User: An exposed serine on one helix of my target lies where the CDR2 and CDR3 loops of a nanobody meet. The target is a tetratrico peptide repeat-containing protein from Bacillales.

Target: MEPKWETVVMNGWENKDDETKLIEYFLEVVDKYPNSARAKFELANAYDFTGQENKAISLYEDSISIGLDAEYEAYALLQLGSSLRNVGRIDDAIRILSDAEQRYPEFPSISMFLGIAMHDKNRNAEALRKNLNVMLRHVKTSDIERYRMALENYIKDIKS

Starting nanobody: QVQLVESGGGLVQPGGSLRLSCAASGFTGSFYALGWFRQDPGKEREFVAALSSFKGYTAYADSVKGRFTISRDNAKNTLYLQMNNPKPEDTAVYYCARSSYGGARPDPSYYDYWGQGTQVTVSS

This is the structural model for those sequences.
């Protein structure tokens, strides 16, 4: 029987200013639910928040492998990509974020993190095109619409 | 254009062994899951085993643990099910399946692609 995860998670993050208590809380959650993908995902979030990205990476991979619902799989893939980037594994981050973008095209945050990782590899034209296209797809303010055609044309012409 | 093709089915005696293969083609992406399911006529598909592309994580139905082994040959894009010590209850059509989700889940609703199946008959 699964717990009320939102309550469990909220209670854990009451400790956000005490890294030791934060980590200990989510370690106990994983101990209580050792086969839970969600528990591992939440412990990974705590390790990521406290700068322990290598531990977070392993737990994100475990949680995805066990199986997360679509929304949480998207979060886990994005956050795995971000953690990989933070530890200097840029090509791995690009690979994971690219696959995640194709699977979850309605999550513009994935595309934005992918653009940041591309910039890290000096793929600056790709990064700029990606983030500008994300903005055009998801921001529908009247000022953007006024210039949409011009922006689309300029984006096509961005070259490395 | 994506395709899963099972092979290796047939008649096997109790206590023997049989190896099923599933050739995958046309798939892209770095995260996914592969699974074996089986079905008797008129019943729902039953989970047998699954493998995630992440860390080679595997999951098994309780009824086959210790007897069946799921594995993958990355170079050949082929999924295997090694069936050791099969029992008459293992008689079924076996299906290979693939999920675009990364989890090795037992619920068939998570699998997007299915093969046509291969018959395994364990003599009684």
């Amino acid at each position: 029987m699964e717990p009320k995860w939102e309550t469990v998670v909220m209670n854990g993050w009451e400790n956000k200013d005490d890294e030791t208590k934060l980590i200990e809380y989510f370690l106990e959650v994983v101990d209580k639910y050792p086969n839970s993908a969600r528990a591992k995902f939440e412990l990974a979030n705590a390790y990521d928040f406290t700068g322990q990205e290598n531990k977070a990476i392993s737990l994100y991979e475990d949680s995805i492998s066990i199986g997360l619902d679509a929304e949480y799989e998207a979060y886990a893939l994005l956050q795995l990509g971000s953690s990989l980037r933070n530890v200097g594994r840029i090509d791995d981050a690009i690979r994971i974020l690219s696959d995640a973008e194709q699977r979850y095209p309605e999550f513009p945050s994935i595309s934005m993190f992918l653009g940041i990782a591309m910039h890290d590899k000096n793929r600056n034209a790709e990064a700029l095109r990606k983030n500008l296209n994300v903005m055009l797809r998801h921001v529908k303010t009247s000022d953007i619409e006024r210039y949409r055609m011009a922006l689309e044309n300029y984006i096509k012409d961005i070259k490395s | 254009q994506v395709q899963l093709v099972e092979s290796g089915g047939g008649l096997v005696q109790p206590g023997g062994s049989l190896r099923l293969s599933c050739a995958a083609s046309g798939f892209t992406g770095s995260f996914y899951a592969l699974g074996w399911f089986r079905q008797d006529p008129g019943k729902e598909r039953e989970f047998v085993a699954a493998l995630s592309s992440f860390k080679g994580y595997t999951a098994y139905a309780d009824s086959v643990k210790g007897r069946f082994t799921i594995s993958r040959d990355n170079a050949k894009n082929t999924l295997y099910l090694q069936m050791n010590n099969p029992k008459p209850e293992d008689t079924a059509v076996y299906y290979c399946a693939r999920s675009s989700y990364g989890g090795a889940r037992p619920d068939p609703s998570y699998y997007d692609y299915w093969g046509q199946g291969t018959q395994v008959t364990v003599s009684s």

How should I read the trials?

Reply: Every structure and binding effect here is a prediction, unmeasured and possibly mistaken. Each trial mutates the best design so far, the parent, and is compared with it. Numbering runs sequentially along each chain, without an antibody scheme.

User: What does Y57→Q in CDR2 do?

Reply: It gives a poorer predicted binder. The tyrosine lies against target S65 and I66, whereas glutamine reaches only S65, and binder F54 loses its backbone hydrogen bond to that serine. The ring probably covers the nonpolar isoleucine better than an amide can, so Y57 stays.

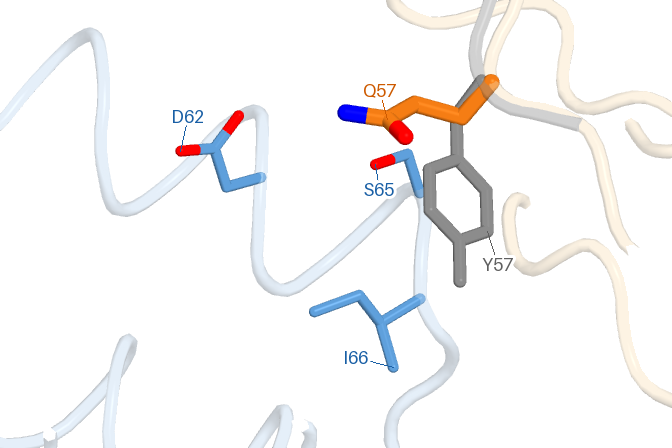
Y57→Q near target D62, S65 and I66, with the old side chain gray, the new one orange and target residues blue. Dashes in these pictures mark polar contacts in a single prediction; the description keeps to bonds found in a majority of the models.

User: And F54→P, in the same loop?

Reply: Predicted affinity is about unchanged. Proline gives up the ring's contacts with target E61 and I64 and only grazes S65. Binder F31 meanwhile picks up target E61, L80 and I96, which may compensate, although some other contacts go. The parent keeps F54.

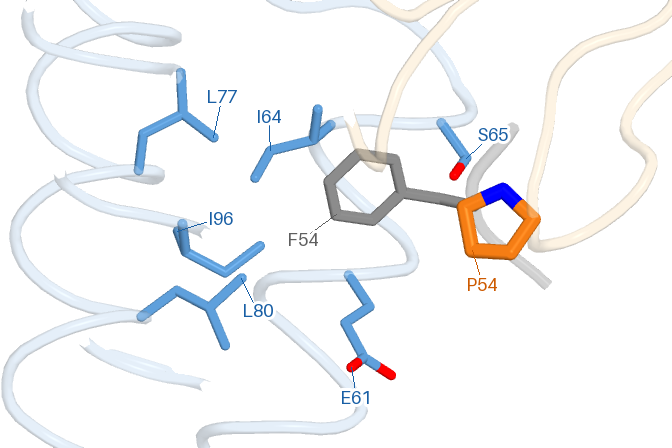
F54→P with target E61, I64, S65, L80 and I96.

User: What about its neighbor, K55→S?

Reply: That is a predicted loss, and it is dropped. Lysine hydrogen-bonds to target S58, lies along E61 and forms a salt bridge with D62. Serine replaces all this with a hydrogen bond to S65, apparently lacking the reach and charge that suit this acidic patch.

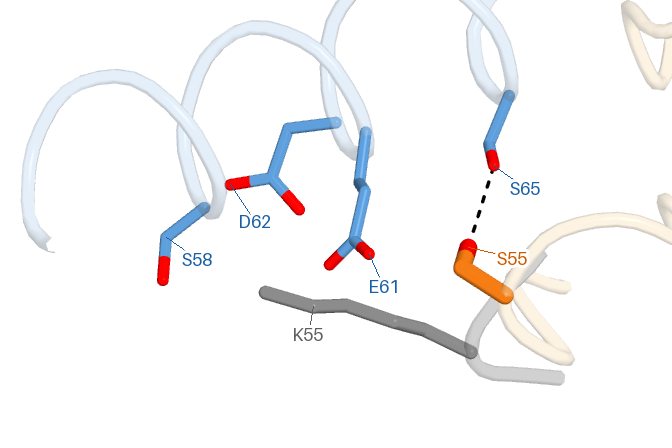
K55→S with target S58, E61, D62 and S65.

User: How does S52→R/A104→Y fare, across CDR2 and CDR3?

Reply: Predicted affinity is far lower, so the parent stands. Binder S52 rests against target S65, and the backbone of binder A104 bonds to that serine's backbone. The variant cannot be placed reliably. Crowding by the larger side chains is plausible, but neither mutation can be blamed alone.

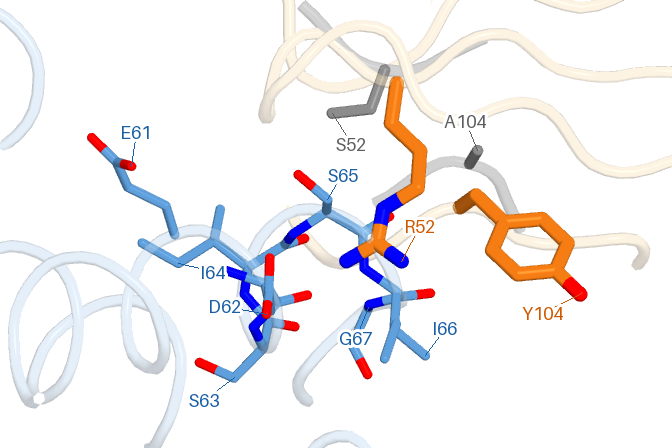
S52→R/A104→Y laid onto the parent's pose, beside target residues E61 through G67.

User: What happens with G102→S in CDR3?

Reply: The variant is a poorer predicted binder and is set aside. Serine keeps the backbone hydrogen bond to target E73 and adds a bond to R103. However, the bonds from binder Y101 to target R103 and binder K55 to target S58 disappear, so the new contact may not repay the disturbance.

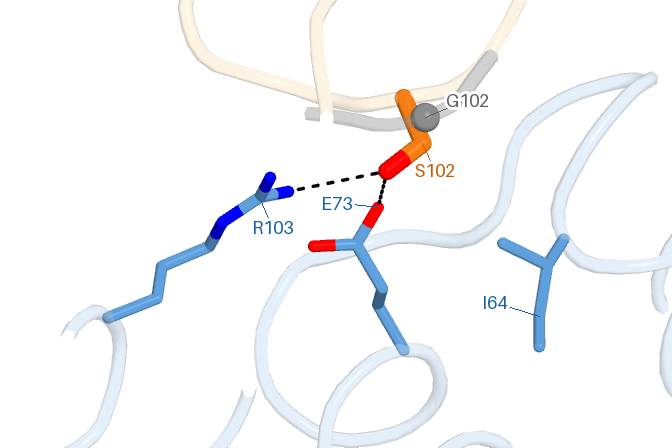
G102→S with target I64, E73 and R103.

User: And G29→L in CDR1?

Reply: It brings a predicted gain and becomes the parent. Glycine only brushes target D99, and leucine has no lasting contact. Around it, binder Y32 takes over hydrogen bonding to D99 from binder S30, while binder F31 leaves target L77 and gains R95 and I96. Replacing a flexible glycine seems to reposition the loop.

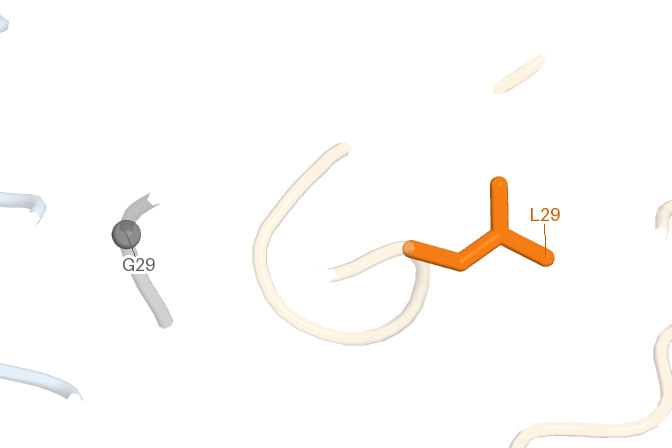
G29→L, with the earlier binder laid onto the variant's pose and no target residue near enough to draw.

User: What does S52→Q do in CDR2?

Reply: The predicted loss is large, and S52 stays. Serine fits against target S65, but with glutamine no dependable binding pose emerges. Since this mutation comes alone, it suggests that the position has little room for a long side chain.

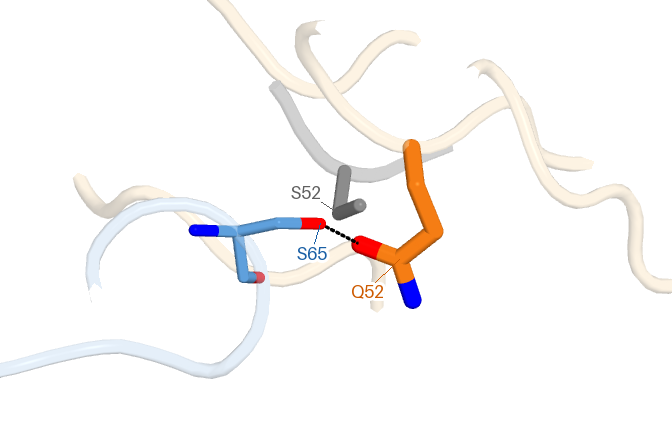
S52→Q beside target S65.

User: How about S100→K/Y101→F in CDR3?

Reply: Predicted affinity is higher, and both mutations are carried forward. Binder Y101 touches target A70 in this parent, and phenylalanine reaches E73 as well. Binder S100 has a backbone hydrogen bond to target R103, while lysine only skims E73 and R103. Better ring contact or a positive charge near E73 could help, but the trial cannot separate them.

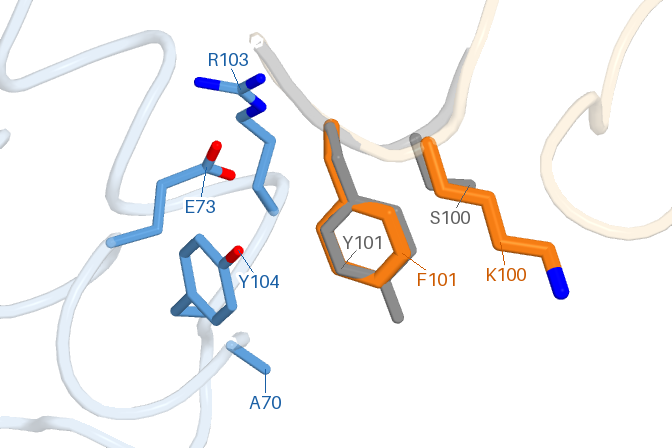
S100→K/Y101→F with target A70, E73, R103 and Y104.

User: What comes of F31→H in CDR1?

Reply: A poorer predicted binder, so F31 remains. Histidine keeps the contacts with target R95, I96 and D99 and hydrogen-bonds to D99, but binder Y32 loses its own bond there. The polar ring may also be a less suitable partner for I96.

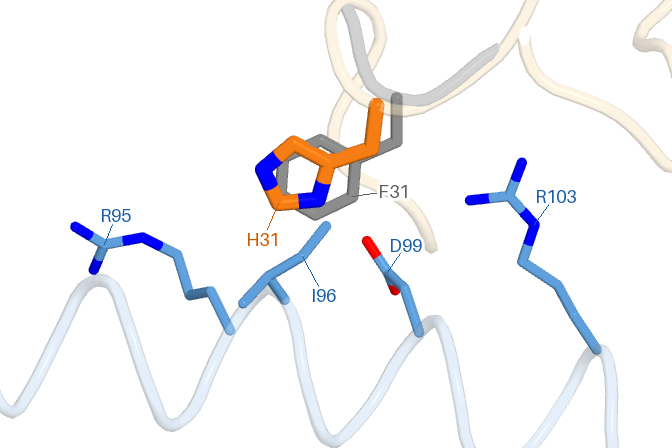
F31→H with target R95, I96, D99 and R103.

User: And T28→W, earlier in that loop?

Reply: Predicted affinity stays about level, and the mutation is not adopted. Threonine has no stable contact, while tryptophan leans on target R95. Extra contact at what seems to be the rim need not improve a design.

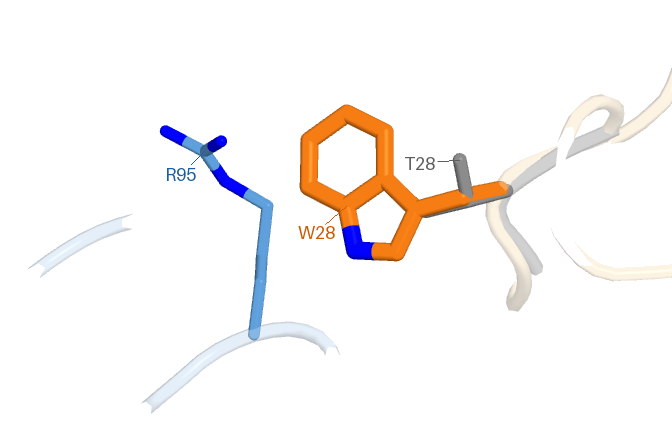
T28→W beside target R95.

User: What about Y32→F, also in CDR1?

Reply: Predicted affinity is lower, so the tyrosine stays. Either ring sits against target D99 and R103, but phenylalanine cannot hydrogen-bond to D99. Only the hydroxyl is removed, which points to that bond as useful.

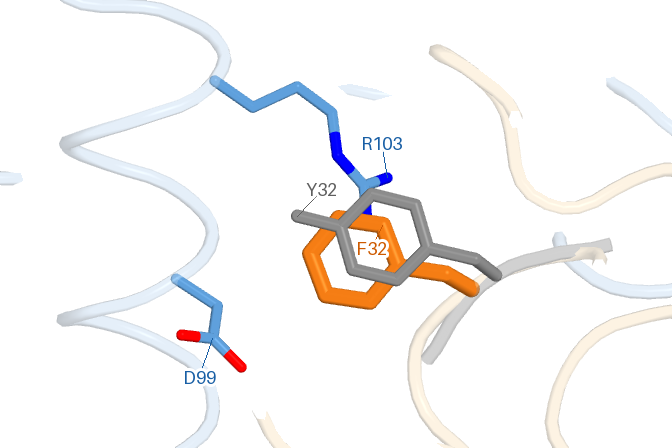
Y32→F with target D99 and R103.

User: How does Y32→S/S53→N do, spanning CDR1 and CDR2?

Reply: It makes a much poorer predicted binder and is discarded. Binder S32 hydrogen-bonds to target R103 but lacks the ring's packing and its bond to D99. Binder N53 loses the backbone bond to target S65, and binder F31 shifts from target R95 and I96 toward L77 and R103. Both loops appear disturbed, with each mutation's share unknown.

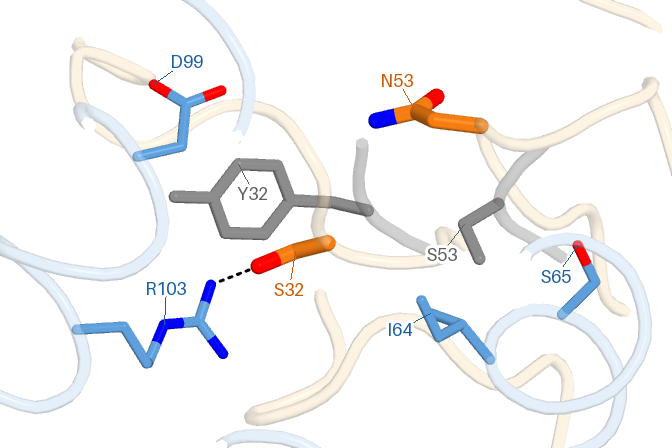
Y32→S/S53→N with target I64, S65, D99 and R103.

User: And T28→D/S52→L, in the same two loops?

Reply: The pair gives a predicted loss, and neither is kept. Aspartate hardly reaches target R95, and leucine still rests on S65. Binder K55 gains a salt bridge to target D62 but stops packing against it and E61, while binder F31 loses its backbone bond to target R103. Leucine's bulk may nudge CDR2, though its effect is not isolated.

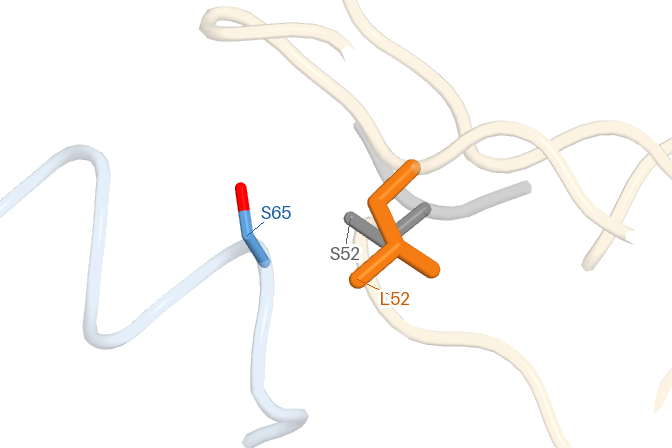
S52→L beside target S65.

User: What does F31→I/S53→D do?

Reply: Predicted affinity is much lower, leaving the parent in place. Isoleucine in CDR1 keeps target I96 and D99 but misses R95. Aspartate in CDR2 retains the backbone bond to target S65 yet puts a negative charge near E73, which also loses its contact with binder F101. Repulsion is a likely contributor, although losing the ring could matter too.

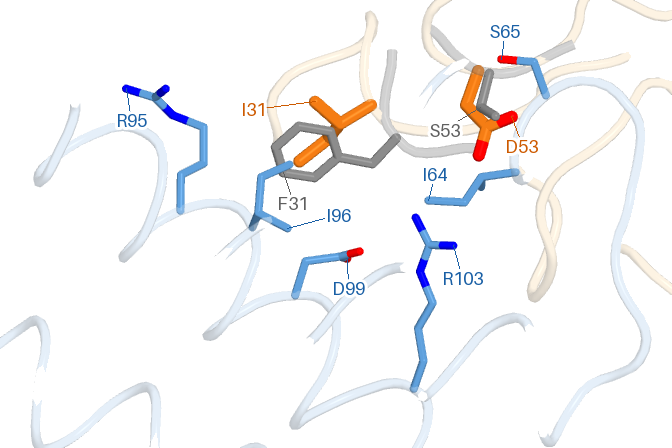
F31→I/S53→D with target I64, S65, R95, I96, D99 and R103.

User: How about L34→M, at the end of CDR1?

Reply: This is a better predicted binder, and it becomes the parent. Neither leucine nor methionine makes steady contact with the target, so the contacts do not explain the result. An effect on how the loop is supported is possible.

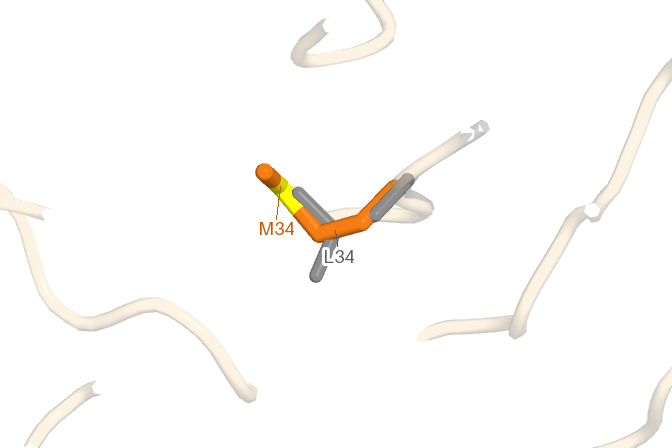
L34→M, with no target residue close enough to draw.

User: And F54→Y in CDR2?

Reply: The result is a predicted loss, so F54 is retained. Both rings contact target E61, I64, L80 and I96, but the backbone hydrogen bond between binder G103 and target I64 disappears. This largely nonpolar patch may accommodate an added hydroxyl less easily than it does the smaller proline in the earlier parent.

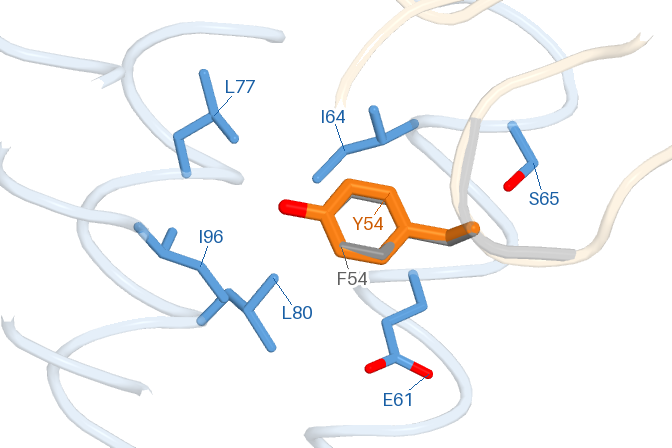
F54→Y with target E61, I64, L77, L80 and I96.

User: Which design is best overall, and what does this target want?

Reply: The best carries G29→L/L34→M/S100→K/Y101→F. It is a far better predicted binder than the start, with a confidently modelled interface.

Final nanobody: QVQLVESGGGLVQPGGSLRLSCAASGFTLSFYAMGWFRQDPGKEREFVAALSSFKGYTAYADSVKGRFTISRDNAKNTLYLQMNNPKPEDTAVYYCARSKFGGARPDPSYYDYWGQGTQVTVSS

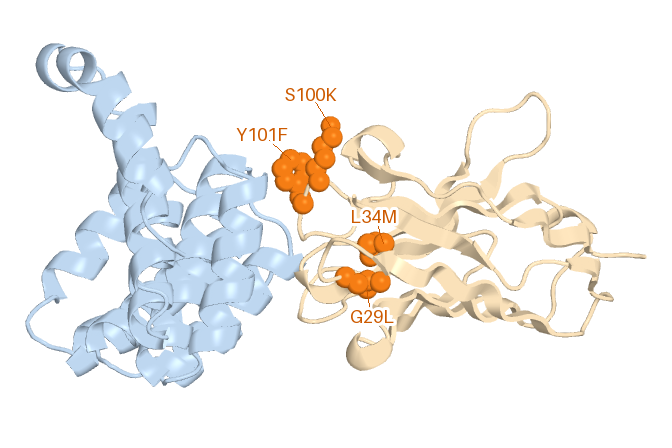
The whole final complex, with the target pale blue, the binder pale orange and side chains that differ from the start as orange spheres.

In CDR1, the predictions favor a nonpolar ring at binder position 31 against target R95, I96 and D99, and a tyrosine at 32 that bonds to D99 and lies against R103. Leucine at 29 and methionine at 34 help without steady target contact.

In CDR2, they favor small serines at 52 and 53 beside target S65, a long positive side chain at 55 along E61 and D62, and tyrosine at 57 over I66. Binder F54 covers target I64, L80 and I96, although proline does about as well in the starting design. In CDR3, they favor K100 and F101 as a pair near target A70, E73 and R103, followed by glycines whose backbones bond to E73 and I64.

They argue against bulk at binder position 52, polar groups on the rings at 31 and 54, removal of the hydroxyl at 32, and probably negative charge at 53. A new hydrogen bond that displaces an existing one is also a poor trade in these predictions.